Substitutions at the interface between a nanobody and a head decoration protein

The starting design was a nanobody (VHH) of 123 residues, modelled against the strands and adjoining loops of a head decoration protein from Eubacteriales. All structures and binding effects described here were computed, and none was measured. Residues are numbered sequentially along each chain, not by an antibody scheme.

Target sequence: MANLVEKREFTPKKFYAGEFPVVTDTGTAGKEIAQYDMIMSVTDSTSGAVTLEPATTAGIANVVGIAVNAAKAEEPVVYIMTGEVFADAVNIGAVDAAAAKAALRKLSIFLK

Starting design: EVQLVESGGGLVQPGGSLRLSCAASGFTVSNNLMSWVRQAPGKGLEWIGVISVRGNPNYNPSLKSLVTISRDNSKNTLYLQMNSLRAEDTATYYCARFNVELIDLYGFGFDIWGQGTTVTVSS

Predicted starting complex, target first:
Amino acid sequence: MANLVEKREFTPKKFYAGEFPVVTDTGTAGKEIAQYDMIMSVTDSTSGAVTLEPATTAGIANVVGIAVNAAKAEEPVVYIMTGEVFADAVNIGAVDAAAAKAALRKLSIFLK
Amino acid sequence: EVQLVESGGGLVQPGGSLRLSCAASGFTVSNNLMSWVRQAPGKGLEWIGVISVRGNPNYNPSLKSLVTISRDNSKNTLYLQMNSLRAEDTATYYCARFNVELIDLYGFGFDIWGQGTTVTVSS
């Protein structure tokens, strides 16, 4: 218990930029996801199973939010669906910045 | 003041099943991201899984076939059902509340923890 009763003082990362309500959901990583990756849903054409992956330009229409935890393939991912966040905290990979901003805006994720 | 209290641990034989309970007070389980985490003797913490506000669980792939996370909103209680237990599942099991505003650089932000309940799998 002593090593788990240790109070962790978290200094909030400069990710949240305002008071717009944060709505969350969870999913399964389809491949490695880093903290604060913009993520997209991927549907397996055979099983219909939905997983989450770092967003790509080809998948921009399927962006579902921003991951708040890092995950290896098959691990759980918690992500925000809405909120106000700093643009420089979000990992958009090779996706064009204007396209990423527009996709996130449609979800009610506002880059500041 | 918020609390989480785990119960239901004990000695179980290999191949057995056990259901752990986590009673919450001071907040509503169904309005929060809730998780189970375990720690085997001498090992680090292992995330078992998370249940979303919508009630959808997601699991660590190494444990997915052995565990089910559920909740009972009328009792403000989280559950961990464990089946086909093995000696390697001997651990202290914790419930914890996940706070997305407190996630550190490594992606974990459990802000409320229970004291834990110990499960021993032994013949």

CDR2 lay along one target strand, with Val50 and Ser52 against its Thr26, Asn58 hydrogen-bonded to its Thr26 and Thr28, and Arg54 in a salt bridge with its Asp25. Leu33 of CDR1 met target Thr24, while CDR3 covered target Phe10, Tyr16, Thr24, Val68 and Val78. From the framework, Trp47 rested on target Asn69 and Pro76, and Pro61 on target Glu74 and Glu75. Each design was built from and compared with the incumbent, the best design up to that point.

The first design changed leucine 33 to threonine, and predicted binding worsened greatly. The CDR1 leucine had rested against target Thr24, whereas the variant could not be placed reliably on the target. A shorter, more polar side chain may have been unable to supply the same nonpolar contact.

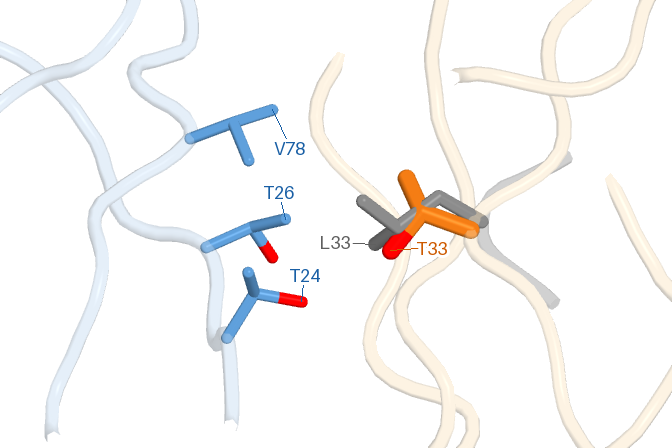
Leucine 33 to threonine beside target Thr24, Thr26 and Val78, with the old side chain gray, the new one orange and target residues blue. Here and below, any dashes link polar atoms that lie close in one sampled model; only those that persist from model to model count as bonds in the text.

Changing asparagine 56 to tyrosine together with asparagine 58 to serine was expected to weaken binding severely. In CDR2, Asn56 had only grazed target Thr26, while Asn58 had lain over target Gly27 and Pro76 besides making its hydrogen bonds. The variant had no dependable binding mode, and the loss could not be assigned to either substitution.

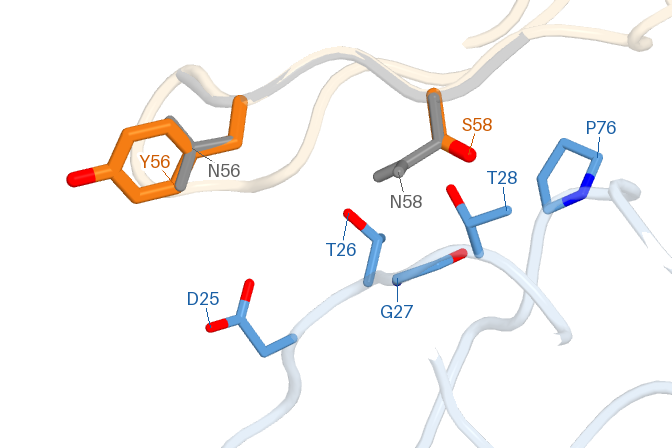
Asparagine 56 to tyrosine and asparagine 58 to serine, laid onto the earlier pose near target Asp25 to Thr28 and Pro76.

In simulations of the complex, the design changing valine 50 to histidine and asparagine 58 to tyrosine was predicted to bind far less favorably than the incumbent. Both original CDR2 residues had touched target Thr26, and no convincing arrangement emerged for their replacements. Two larger rings may have crowded the strand, although their effects were not separated.

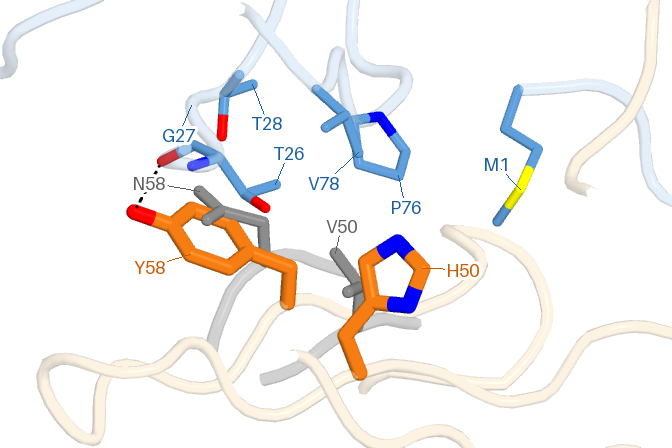
Valine 50 to histidine and asparagine 58 to tyrosine, with target residues including Thr26, Gly27 and Pro76.

Against the incumbent, asparagine 58 to aspartate was predicted to bind much worse. Aspartate keeps the shape of the amide that had bonded to target Thr26 and Thr28, yet the position of the binder became uncertain. A plausible cause was the cost of burying a negative charge against target Gly27 and Pro76.

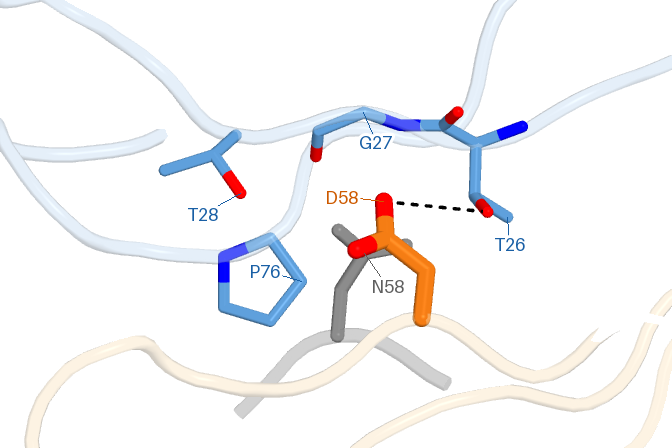
Asparagine 58 to aspartate beside target Thr26, Gly27, Thr28 and Pro76.

The next design combined arginine 54 to threonine with leucine 102 to proline, and computed binding fell sharply. Arg54 in CDR2 had paired with target Asp25 and touched target Met81, whereas Leu102 in CDR3 had made no lasting contact. No reliable complex was obtained. The missing salt bridge, proline's restriction of the loop backbone, or both could have been responsible.

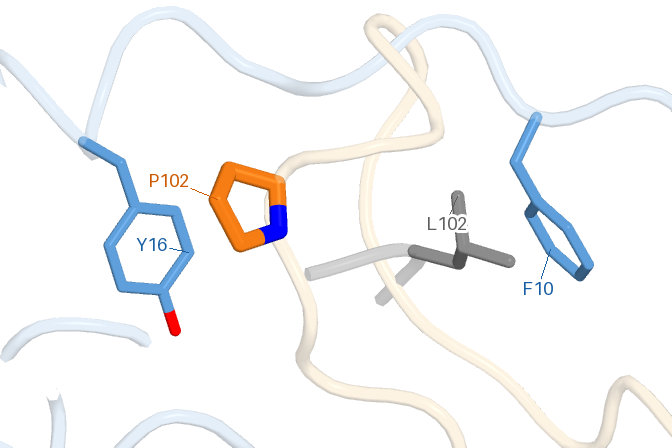
Leucine 102 to proline, laid onto the earlier pose near target Phe10 and Tyr16.

Serine 52 to lysine was expected to weaken binding greatly. The small CDR2 serine had sat against target Thr26, and with lysine the binder found no well-defined position. There may have been too little room beside the strand for a long, charged side chain.

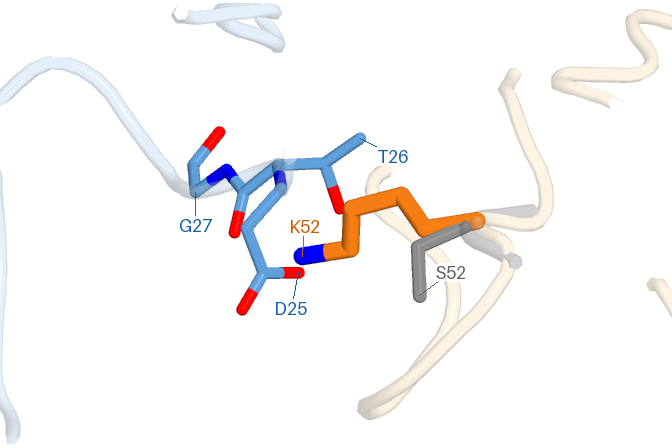
Serine 52 to lysine, laid onto the earlier pose beside target Asp25, Thr26 and Gly27.

When modelled with the target, the asparagine 56 to serine design was expected to bind about as favorably as the incumbent. The binder shifted, but serine, like asparagine, only brushed target Thr26, suggesting that either small polar residue suited this part of CDR2. The substitution was not kept.

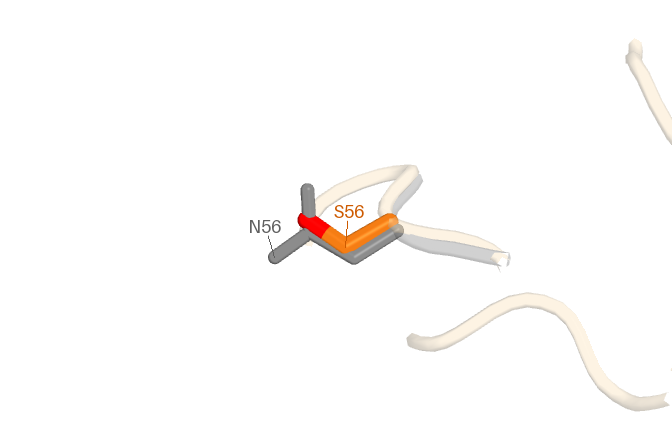
Asparagine 56 to serine, with no target residue close enough to be drawn.

Relative to the incumbent, serine 52 to aspartate was predicted to bind far worse. The serine's contact with target Thr26 gave way to an unresolved interface. Repulsion from target Asp25 was possible, but since lysine had also fared badly, a general intolerance of added size or charge fitted better.

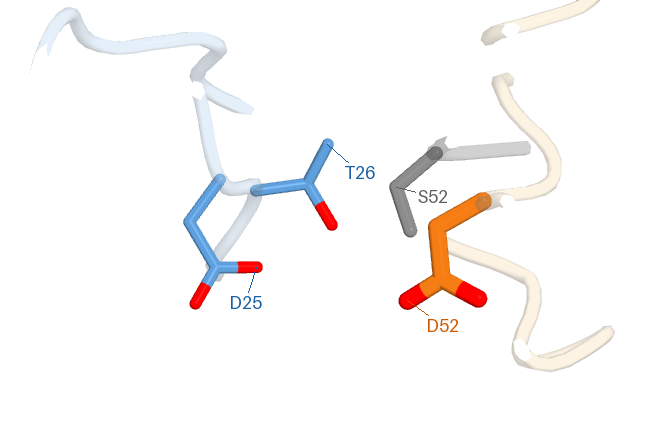
Serine 52 to aspartate beside target Asp25 and Thr26.

Another design changed valine 100 to threonine, and predicted binding deteriorated greatly. This CDR3 valine had contacted target Thr24 and Val68 and made a backbone hydrogen bond to target Tyr16. The variant could not be positioned with confidence. Because threonine has nearly the same shape, the likely penalty was a hydroxyl where a methyl group had been sheltered.

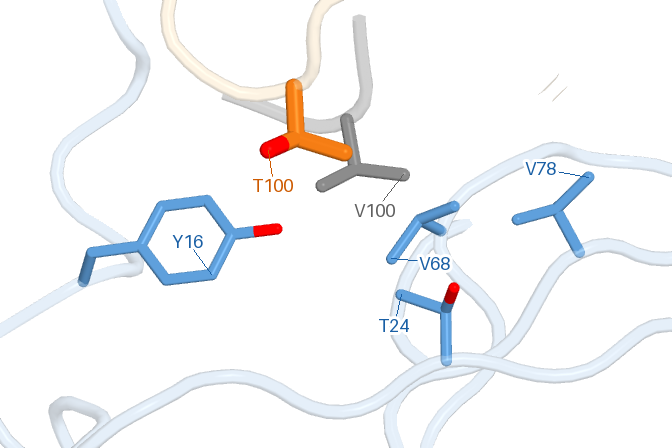
Valine 100 to threonine, laid onto the earlier pose among target Tyr16, Thr24, Val68 and Val78.

Isoleucine 103 to leucine was expected to weaken binding severely. The CDR3 isoleucine had leaned on target Val68, but its isomer yielded no trustworthy placement. With size and hydrophobicity nearly unchanged, the result suggested that branching at the beta carbon, next to the backbone, mattered here.

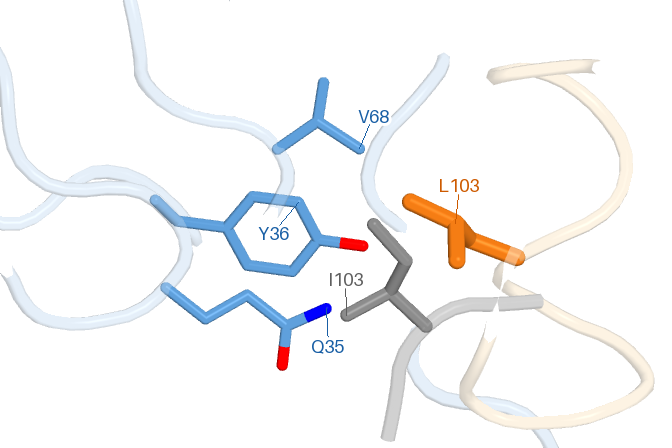
Isoleucine 103 to leucine near target Gln35, Tyr36 and Val68.

In the modelled complex, the phenylalanine 98 to isoleucine design was predicted to bind less favorably than the incumbent. The CDR3 ring had reached target Val78, whereas isoleucine, probably too short, made no persistent contact. The binder shifted, bringing its Leu33 onto target Val78 but separating its Trp47 from target Asn69.

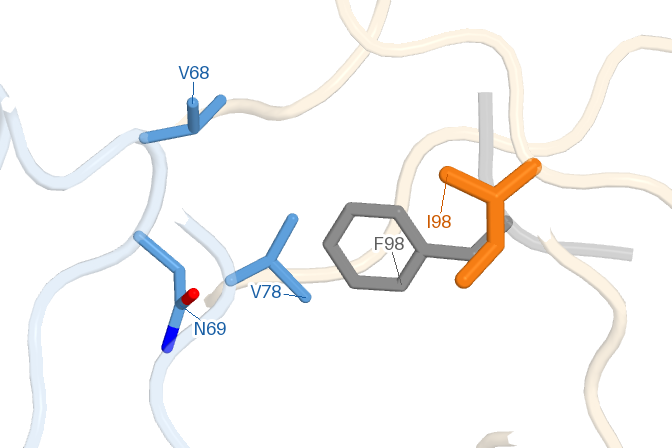
Phenylalanine 98 to isoleucine with target Val68, Asn69 and Val78.

Compared with the incumbent, phenylalanine 110 to tyrosine was predicted to bind much worse. This CDR3 phenylalanine had not consistently touched the target, and the variant's binding mode was uncertain, so the contacts did not explain the result.

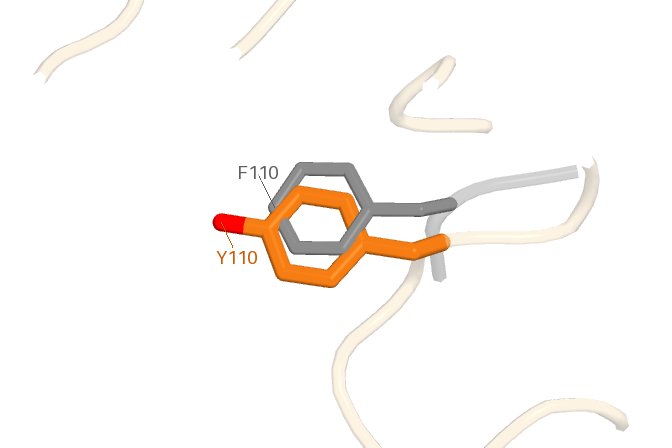
Phenylalanine 110 to tyrosine, with no target residue near enough to be drawn.

The following design changed glutamate 101 to phenylalanine, and predicted binding improved greatly. The CDR3 glutamate had lain against target Tyr16; phenylalanine kept that contact and also reached target Val22. These aromatic and aliphatic loop residues presumably suited a nonpolar ring better than a carboxylate, which is costly to withdraw from water. This design became the incumbent.

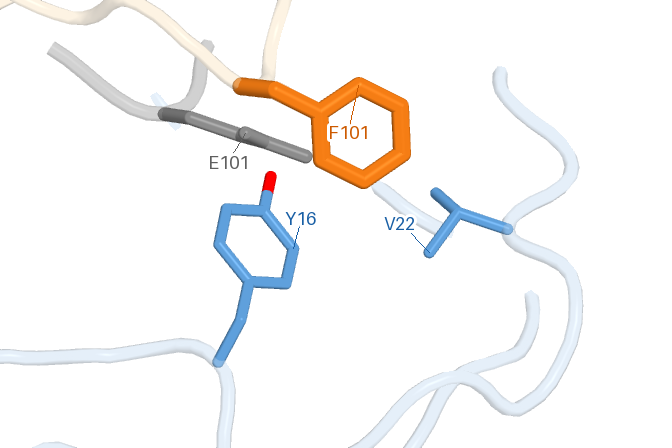
Glutamate 101 to phenylalanine beside target Tyr16 and Val22.

Isoleucine 103 to valine was expected to improve binding. Valine preserved the contact with target Val68, and hydrogen bonds appeared elsewhere: from binder Arg54 to the backbone of target Thr24, from the backbone of binder Asp104 to target Gln35, and between the backbones of binder Tyr106 and target Ala70. Valine retains the beta branch that leucine lacked, and its smaller size may have let the loop settle closer. It was carried forward with Phe101.

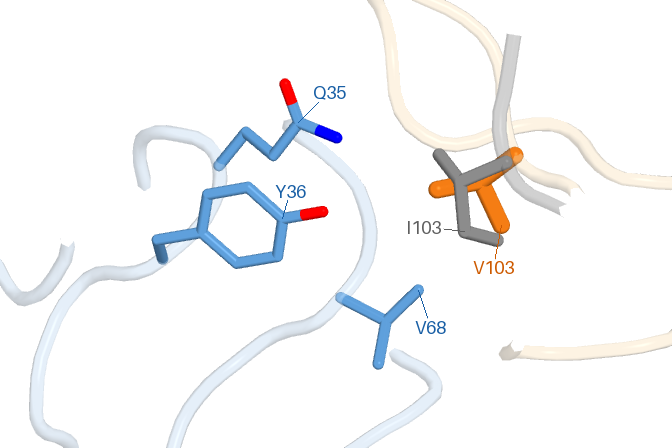
Isoleucine 103 to valine near target Gln35, Tyr36 and Val68.

In simulations, the glycine 107 to isoleucine design was computed to bind far less favorably than the incumbent. The CDR3 glycine had skimmed target Gln35, Val68 and Asn69, whereas isoleucine met target Glu6 in a shifted complex. Binder Asp104 exchanged its backbone hydrogen bond for side-chain bonds to target Gln35 and Tyr36. In CDR2, Arg54 lost its bond to target Thr24, and Asn58 left target Pro76. The loop may have needed glycine's small size or backbone freedom.

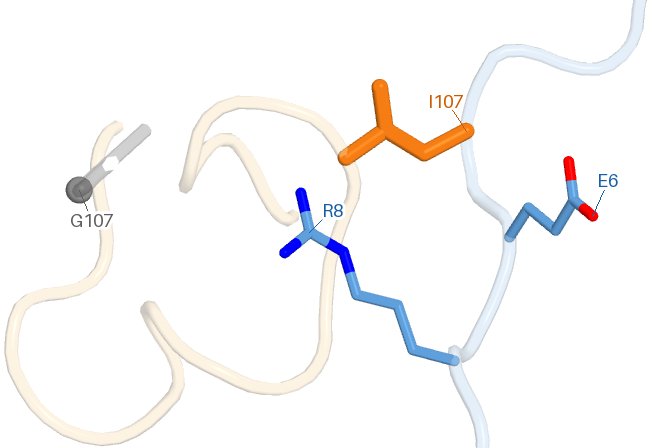
Glycine 107 to isoleucine near target Glu6 and Arg8, with the old binder laid onto the new pose.

Against the incumbent, proline 57 to threonine combined with asparagine 58 to alanine was predicted to bind better. In CDR2, the proline had made no sustained contact, and threonine only grazed target Thr26. Alanine stayed against target Gly27 and Pro76 but gave up the asparagine's hydrogen bonds to target Thr26, Thr28 and the Gly27 backbone. Binder Ser52 gained contact and a hydrogen bond with target Asp25, and binder Leu33 reached target Val78, although binder Tyr106 lost its bond to target Ala70.

The asparagine's hydrogen bonds were therefore dispensable in this setting, perhaps because CDR2 fitted the strand better overall. Neither substitution could be credited alone, and both passed into the new incumbent.

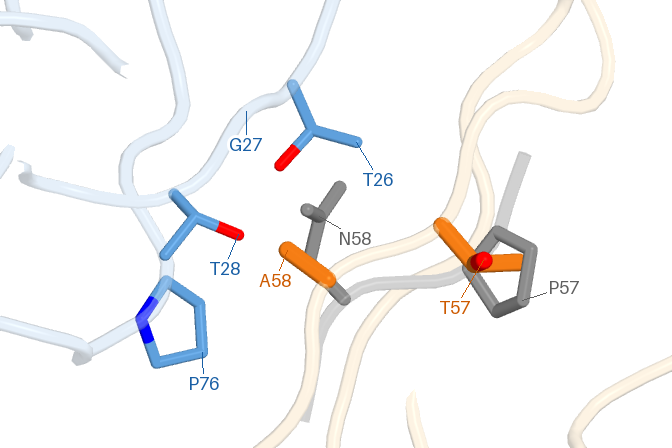
Proline 57 to threonine and asparagine 58 to alanine beside target Thr26, Gly27, Thr28 and Pro76.

A further design changed arginine 54 to valine, and predicted binding held about level. In the incumbent, this CDR2 arginine still lay against target Asp25 but no longer formed a salt bridge, which may explain why valine's faint contact with the same residue cost little. The incumbent was retained.

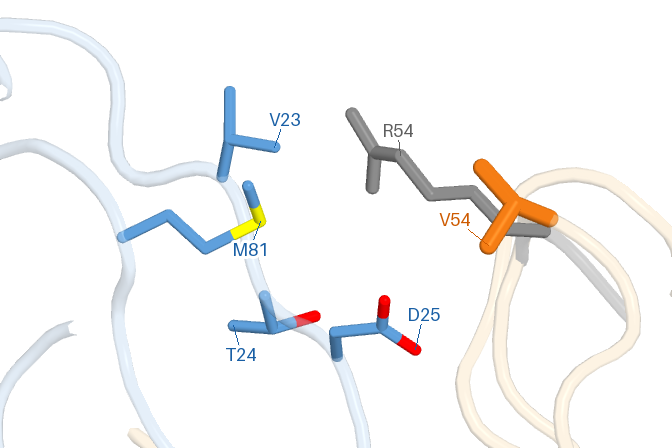
Arginine 54 to valine near target Val23, Thr24, Asp25 and Met81.

The best design overall thus carried proline 57 to threonine, asparagine 58 to alanine, glutamate 101 to phenylalanine and isoleucine 103 to valine. It was predicted to bind far better than the starting design, and its interface was modelled with confidence.

Final design: EVQLVESGGGLVQPGGSLRLSCAASGFTVSNNLMSWVRQAPGKGLEWIGVISVRGNTAYNPSLKSLVTISRDNSKNTLYLQMNSLRAEDTATYYCARFNVFLVDLYGFGFDIWGQGTTVTVSS

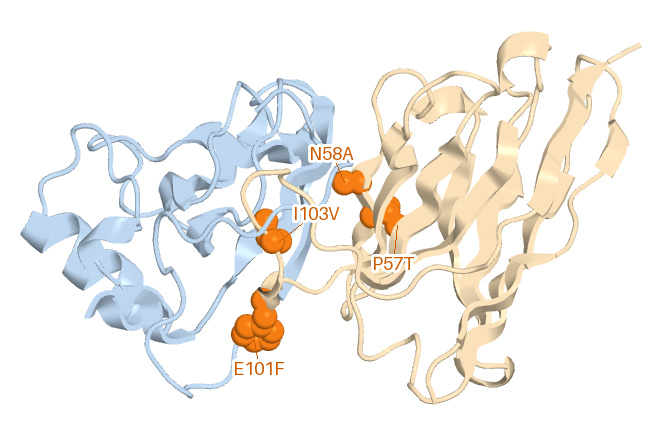
The whole final complex, with the target pale blue, the binder pale orange and side chains that differ from the start as orange spheres.

For this target, the predictions favored a nonpolar CDR3 face with closely specified shapes. This meant phenylalanine at 98 over target Val68 and Val78, valine at 100 against target Thr24 and Val68, and a small beta-branched residue at 103, also on Val68. The largest gain came from phenylalanine at 101, against target Tyr16 and Val22. Binder Leu33 spanned target Thr24 and Val78, while framework Trp47 and Pro61, which were never varied, extended the interface over target Asn69, Glu74 to Pro76, and Val78.

Along the target strand from Asp25 to Gly27, the predictions favored compact, uncharged CDR2 residues: Val50, Ser52, and Ala58 together with Thr57. Binder positions 54 and 56 each tolerated a substitution, although Asn56 acquired a hydrogen bond to target Asp25 only after it had been tested. The models argued against charge at binder positions 52 and 58, threonine at 33 or 100, loss of the ring at 98, leucine at 103, bulk at 107 and an added hydroxyl at 110.